Engineer: The target is a carrier domain-containing protein from Actinomycetota: MTSEAATPTALSIDEDTVLAQIAATLRELPDAGLEDAEISRETLFHDDLELESIDLVTLAGLLREQYGERVNLALFIADLELDEIIALTVGQLADYVTASLRATEES

The starting antibody Fv, with heavy (HC) and light (LC) chains each numbered sequentially, is: VH: EVQLVQSGAEVKKPGSSVKVSCKASGGTFRHYVISWVRQAPGQGLEWMGGIRPARGRTNYAQKFQGRVTITADESTSTAYMELSSLRSEDTAVYYCARRRKARIYPPSWGQGTLVTVSS VL: NFMLTQPHSVSESPGKTVTISCTRSSGSFRRRSLYWYQQRPGSAPTTVIYRANNRPSGVPDRFSGSIDSSSNSASLTISGLKTEDEADYYCQSSDGLLSLEVFGGGTKLTVL

Analyst: Every structure and binding effect discussed here is a computed prediction, not a measurement.

Engineer: What does HC R55S, in CDR-H2, do in the first trial?

Analyst: Predicted affinity decreases sharply. The arginine lies against target E52 and forms a salt bridge with it. Serine is short and uncharged, and the variant has no reliably modelled pose.

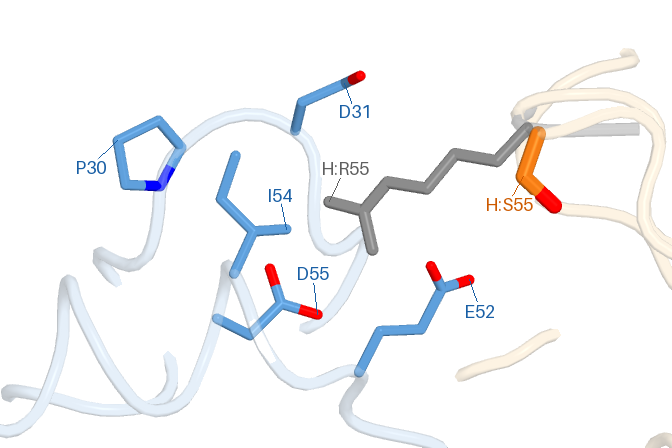
HC R55S is overlaid on the earlier pose near target D31, E52 and D55, with the old side chain gray, the new one orange and target residues blue. These views use one predicted model apiece and draw its polar contacts as dashes; the discussion ignores those that don't recur across predictions.

Engineer: And HC K101V, in CDR-H3?

Analyst: It ranks far lower. Lysine hydrogen-bonds to the backbone of target A32 and rests against target E50. Valine's side chain cannot donate that bond, and the complex's arrangement becomes uncertain.

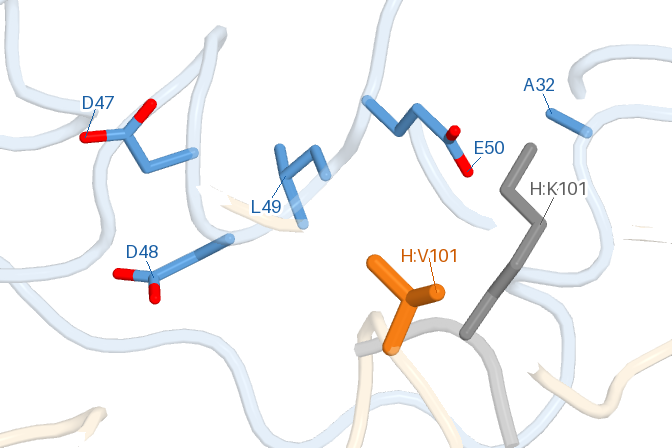
HC K101V is shown with target A32, D48 and E50.

Engineer: What about LC G96N, in CDR-L3?

Analyst: Predicted binding is improved, and this becomes the working design. Glycine only grazes target H46, D47 and I86, whereas asparagine settles against D47 and hydrogen-bonds to its side chain and backbone. That apparently outweighs a lost backbone bond between HC A102 and target D48.

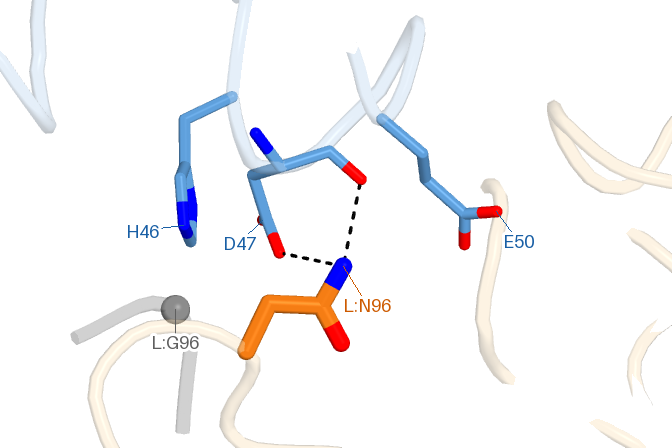
LC G96N is shown with target H46, D47 and E50.

Engineer: How does HC P53L, in CDR-H2, fare?

Analyst: Predicted affinity increases, so the swap joins the working design. Neither residue touches the target steadily. Elsewhere, HC H31 gains a hydrogen bond to target E35, and HC R57 and HC R100 gain salt bridges to target E52 and D36, respectively. HC R100 leaves target G33, and LC R30 leaves target L44. Removing proline may let the loop settle differently, an indirect effect.

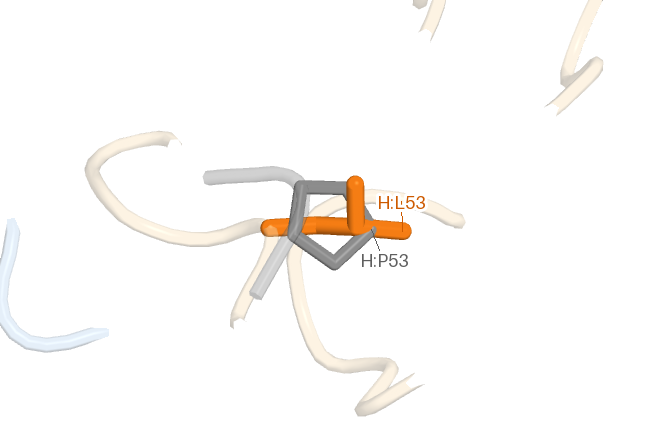
HC P53L is shown with the old binder overlaid on the new pose and no target residue close enough to draw.

Engineer: What happens next door with HC A54S?

Analyst: Predicted binding is essentially unchanged, and alanine stays. Both residues merely brush target D31, A32 and G33, so the added hydroxyl seems to find no partner.

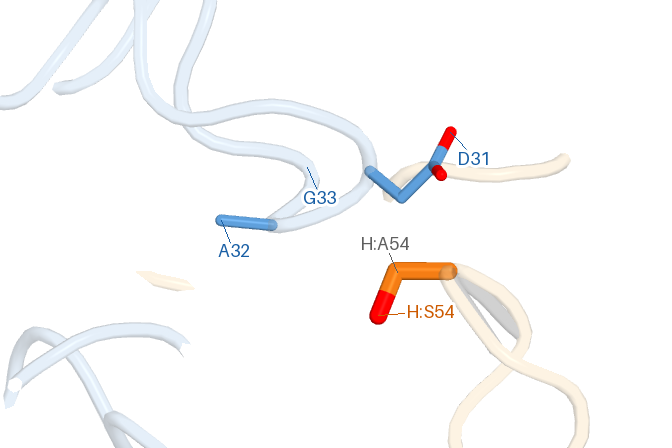
HC A54S is shown with target D31, A32 and G33.

Engineer: What does HC K101Q do?

Analyst: It is predicted to impair binding. Glutamine still meets target E50 but loses lysine's bond to the target A32 backbone and its contact with target L34. The links from HC H31 to target E35 and HC R100 to target D36 also go. A neutral amide seems a poor substitute for a charged amine on this acidic surface.

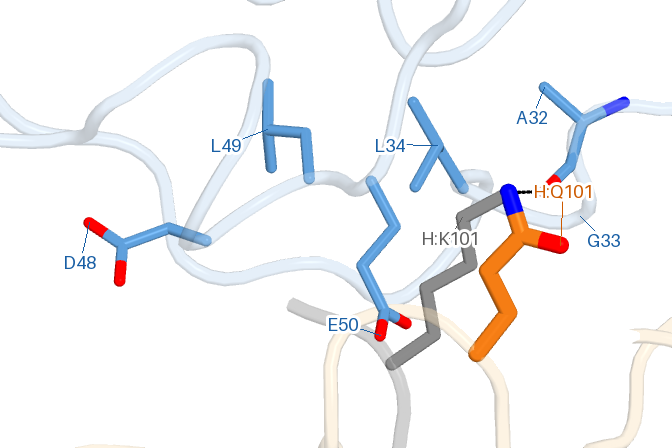
HC K101Q is shown with target A32, L34 and E50.

Engineer: And LC R32T, in CDR-L1?

Analyst: It ranks about the same and is not kept. Arginine forms a salt bridge with target D48, bonds to the target E42 backbone and touches target L44 and D47. Threonine retains only D48, through packing and a hydrogen bond, which may suffice. The same HC H31 and HC R100 links vanish here too, so their loss alone need not lower a ranking.

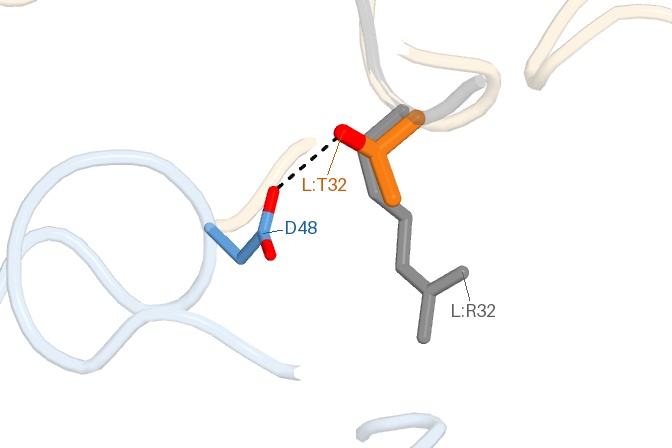
LC R32T is shown with target D48, the old binder overlaid on the new pose.

Engineer: How about LC R30K, in the same loop?

Analyst: Predicted binding is weaker. Arginine sits against target D47 in a salt bridge, while lysine only skims target L44. LC R32 also loses its bridge to target D48. Charge alone appears insufficient, and arginine's longer reach and forked tip may matter.

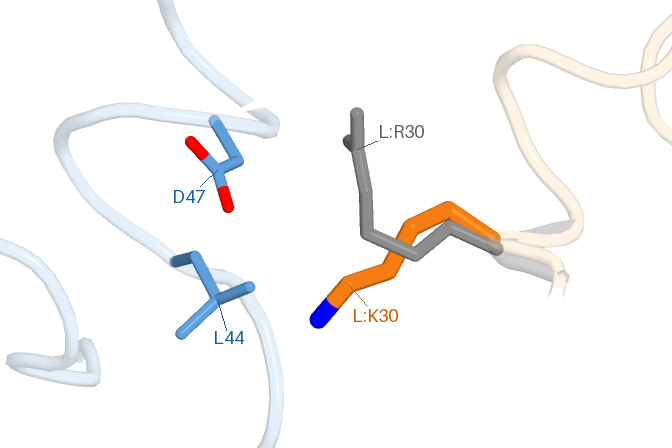
LC R30K is shown with target L44 and D47, the old binder overlaid on the new pose.

Engineer: What comes of HC R103Q, in CDR-H3?

Analyst: Predicted affinity decreases. On the target, arginine bonds to the D36 backbone, lies along A37 and E38, and pairs with E38's charge. Glutamine gives all that up for a faint touch on target D48, which probably explains the drop.

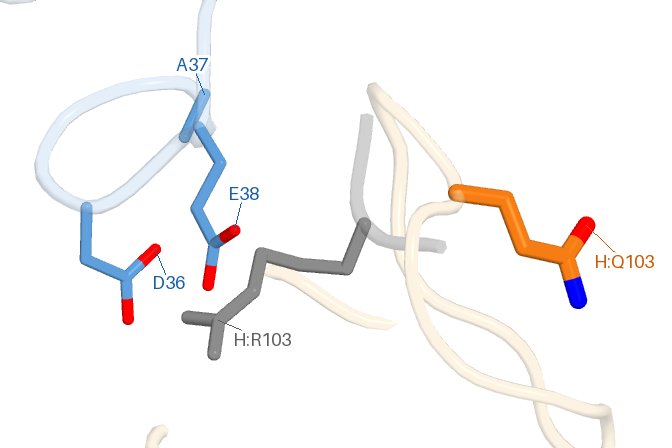
HC R103Q is shown with target D36, A37 and E38.

Engineer: What does HC R55Y give?

Analyst: Predicted binding is reduced. In the working design, this arginine bonds to the backbones of target P30 and D31 and forms salt bridges with target E52 and D55. Tyrosine preserves only packing against E52, suggesting that bulk cannot replace the polar network.

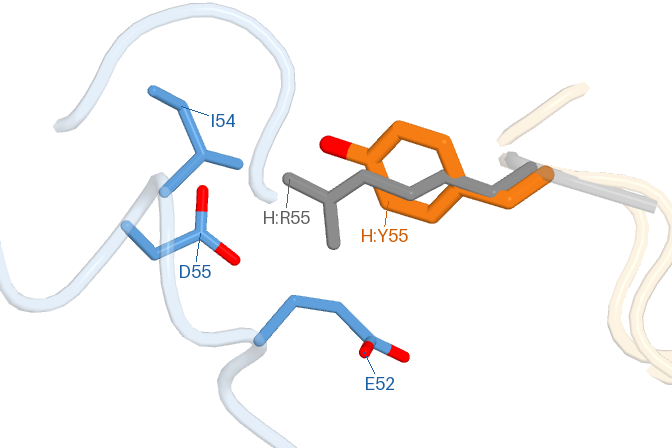
HC R55Y is shown with target E52, I54 and D55, the old binder overlaid on the new pose.

Engineer: And HC K101L?

Analyst: It ranks lower. Leucine keeps the contact with target E50 but loses target A32 and L34, while HC R52 shifts its salt bridge from target E50 to E52. Leucine can plausibly mimic lysine's hydrocarbon stem, but not its bonding tip.

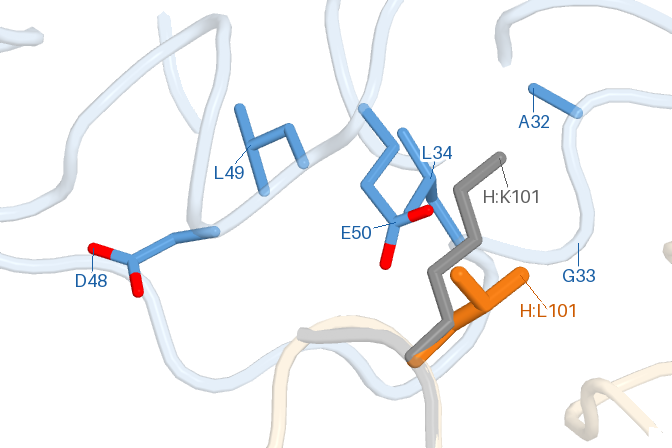
HC K101L is shown with target A32, L34 and E50.

Engineer: How does HC R55F do?

Analyst: Predicted binding is much weaker, and no dependable pose emerges. A phenyl ring can supply neither arginine's backbone hydrogen bonds nor its salt bridges to target E52 and D55.

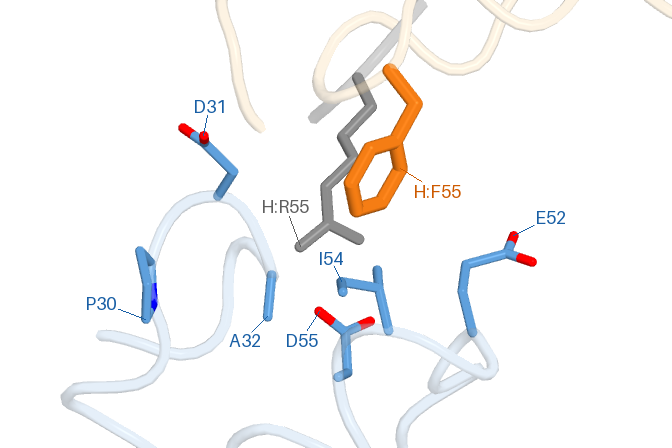
HC R55F is shown with target P30, D31, E52 and D55.

Engineer: What about HC R55L?

Analyst: This also ranks far lower, with no trustworthy pose to inspect. Small polar, aromatic and aliphatic replacements all fall short, which points to a need for arginine's charge and hydrogen-bond donors.

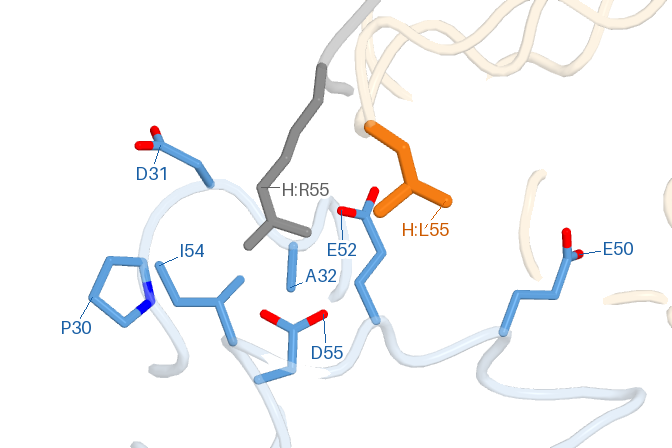
HC R55L is overlaid on the earlier pose near target P30, D31, E52 and D55.

Engineer: What is the effect of LC R30D?

Analyst: Predicted affinity decreases greatly. The swap puts a negative charge where arginine pairs with target D47. Repulsion is a likely cause, though the modelled pose is too uncertain to show it.

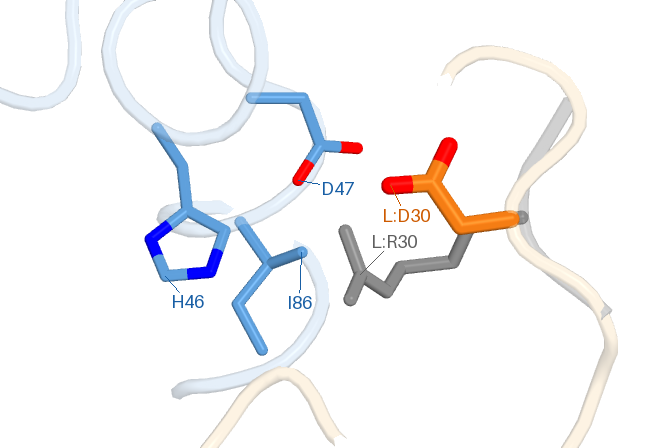
LC R30D is overlaid on the earlier pose near target H46, D47 and I86.

Engineer: And HC H31Y, in CDR-H1?

Analyst: Predicted binding is about level, so histidine stays. Both rings rest on target G33 and hydrogen-bond to target E35. Tyrosine adds packing against target E35 and D36 without evident benefit.

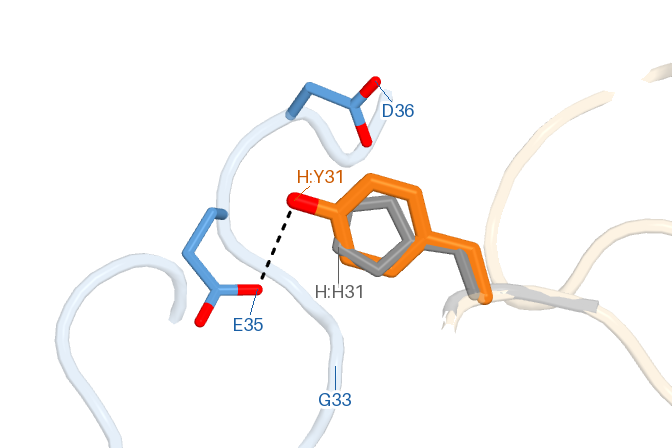
HC H31Y is shown with target G33, E35 and D36.

Engineer: Where does HC K101H land?

Analyst: It is predicted to impair binding severely. Histidine stays against target E50 but bonds to the backbone of target L49 instead of A32, and loses target L34. HC R57 also stops packing against target E52. Every replacement tried here lacks lysine's reach and steady charge, but the contacts do not explain why this one costs more than glutamine or leucine.

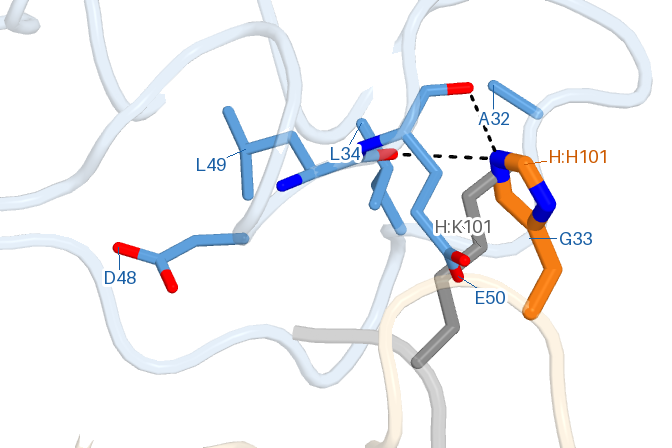
HC K101H is shown with target A32, L34, L49 and E50.

Engineer: What does LC R30G do?

Analyst: Predicted binding is reduced. Glycine hardly reaches target D47, and the salt bridge disappears. The backbone of LC R31 picks up a hydrogen bond to that aspartate, apparently too little to compensate. Removing the charge costs less than reversing it.

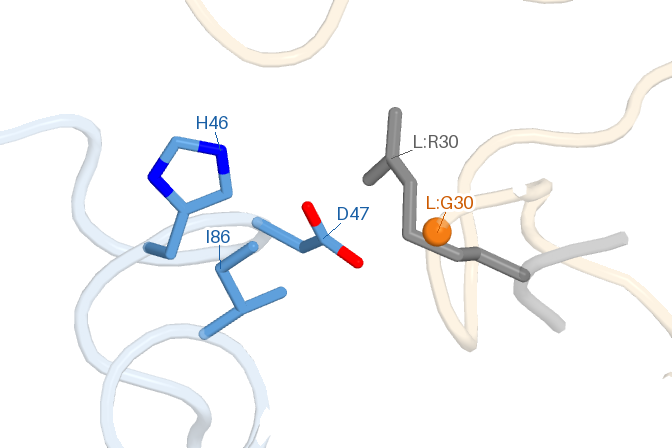
LC R30G is shown with target H46, D47 and I86.

Engineer: How about LC L97F, in CDR-L3?

Analyst: Predicted binding is stronger, and the swap enters the working design. Leucine rests against target I86, whereas phenylalanine only grazes target H46. Neighbouring LC L98, however, gains packing against target H46 and E50, so the benefit may come from a repositioned loop.

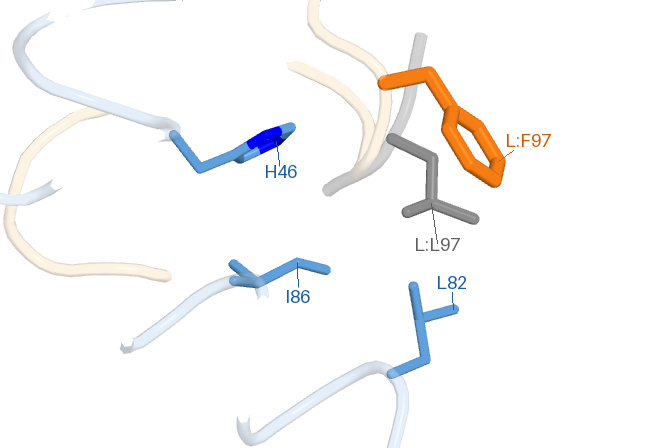
LC L97F is shown with target H46, L82 and I86.

Engineer: Which design ranks highest overall?

Analyst: HC P53L + LC G96N + LC L97F ranks far higher than the start, with moderate confidence in its predicted interface. Its sequence is: VH: EVQLVQSGAEVKKPGSSVKVSCKASGGTFRHYVISWVRQAPGQGLEWMGGIRLARGRTNYAQKFQGRVTITADESTSTAYMELSSLRSEDTAVYYCARRRKARIYPPSWGQGTLVTVSS VL: NFMLTQPHSVSESPGKTVTISCTRSSGSFRRRSLYWYQQRPGSAPTTVIYRANNRPSGVPDRFSGSIDSSSNSASLTISGLKTEDEADYYCQSSDNFLSLEVFGGGTKLTVL

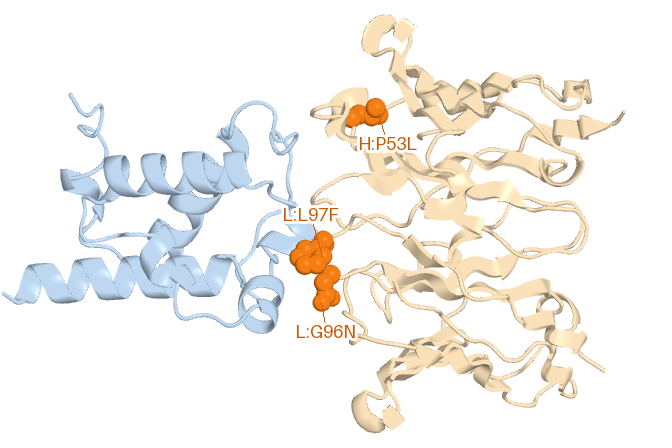
The whole final complex shows the target in pale blue and the binder in pale orange, with side chains that differ from the start as orange spheres.

Engineer: What does this target want from a binder?

Analyst: The predictions favor long, positive side chains that meet its acidic residues and backbone carbonyls. That means HC R55 for target E52 and D55, HC K101 for the target A32 backbone, HC R103 for target D36 and E38, and LC R30 for target D47. HC R30, HC R52, HC R57, HC R99, HC R100 and LC R51 also form modelled salt bridges, though no trial tests them.

Around those charges, the predictions favor leucine at HC 53 and phenylalanine at LC 97, probably for loop shape, and asparagine at LC 96, which ends up against target H46 and I86. HC 31, HC 54 and LC 32 each tolerate the one alternative tried. The swaps to avoid are those that remove the charge at HC 55, HC 101 or HC 103, or replace arginine at LC 30, where even lysine weakens predicted binding and an acid weakens it most.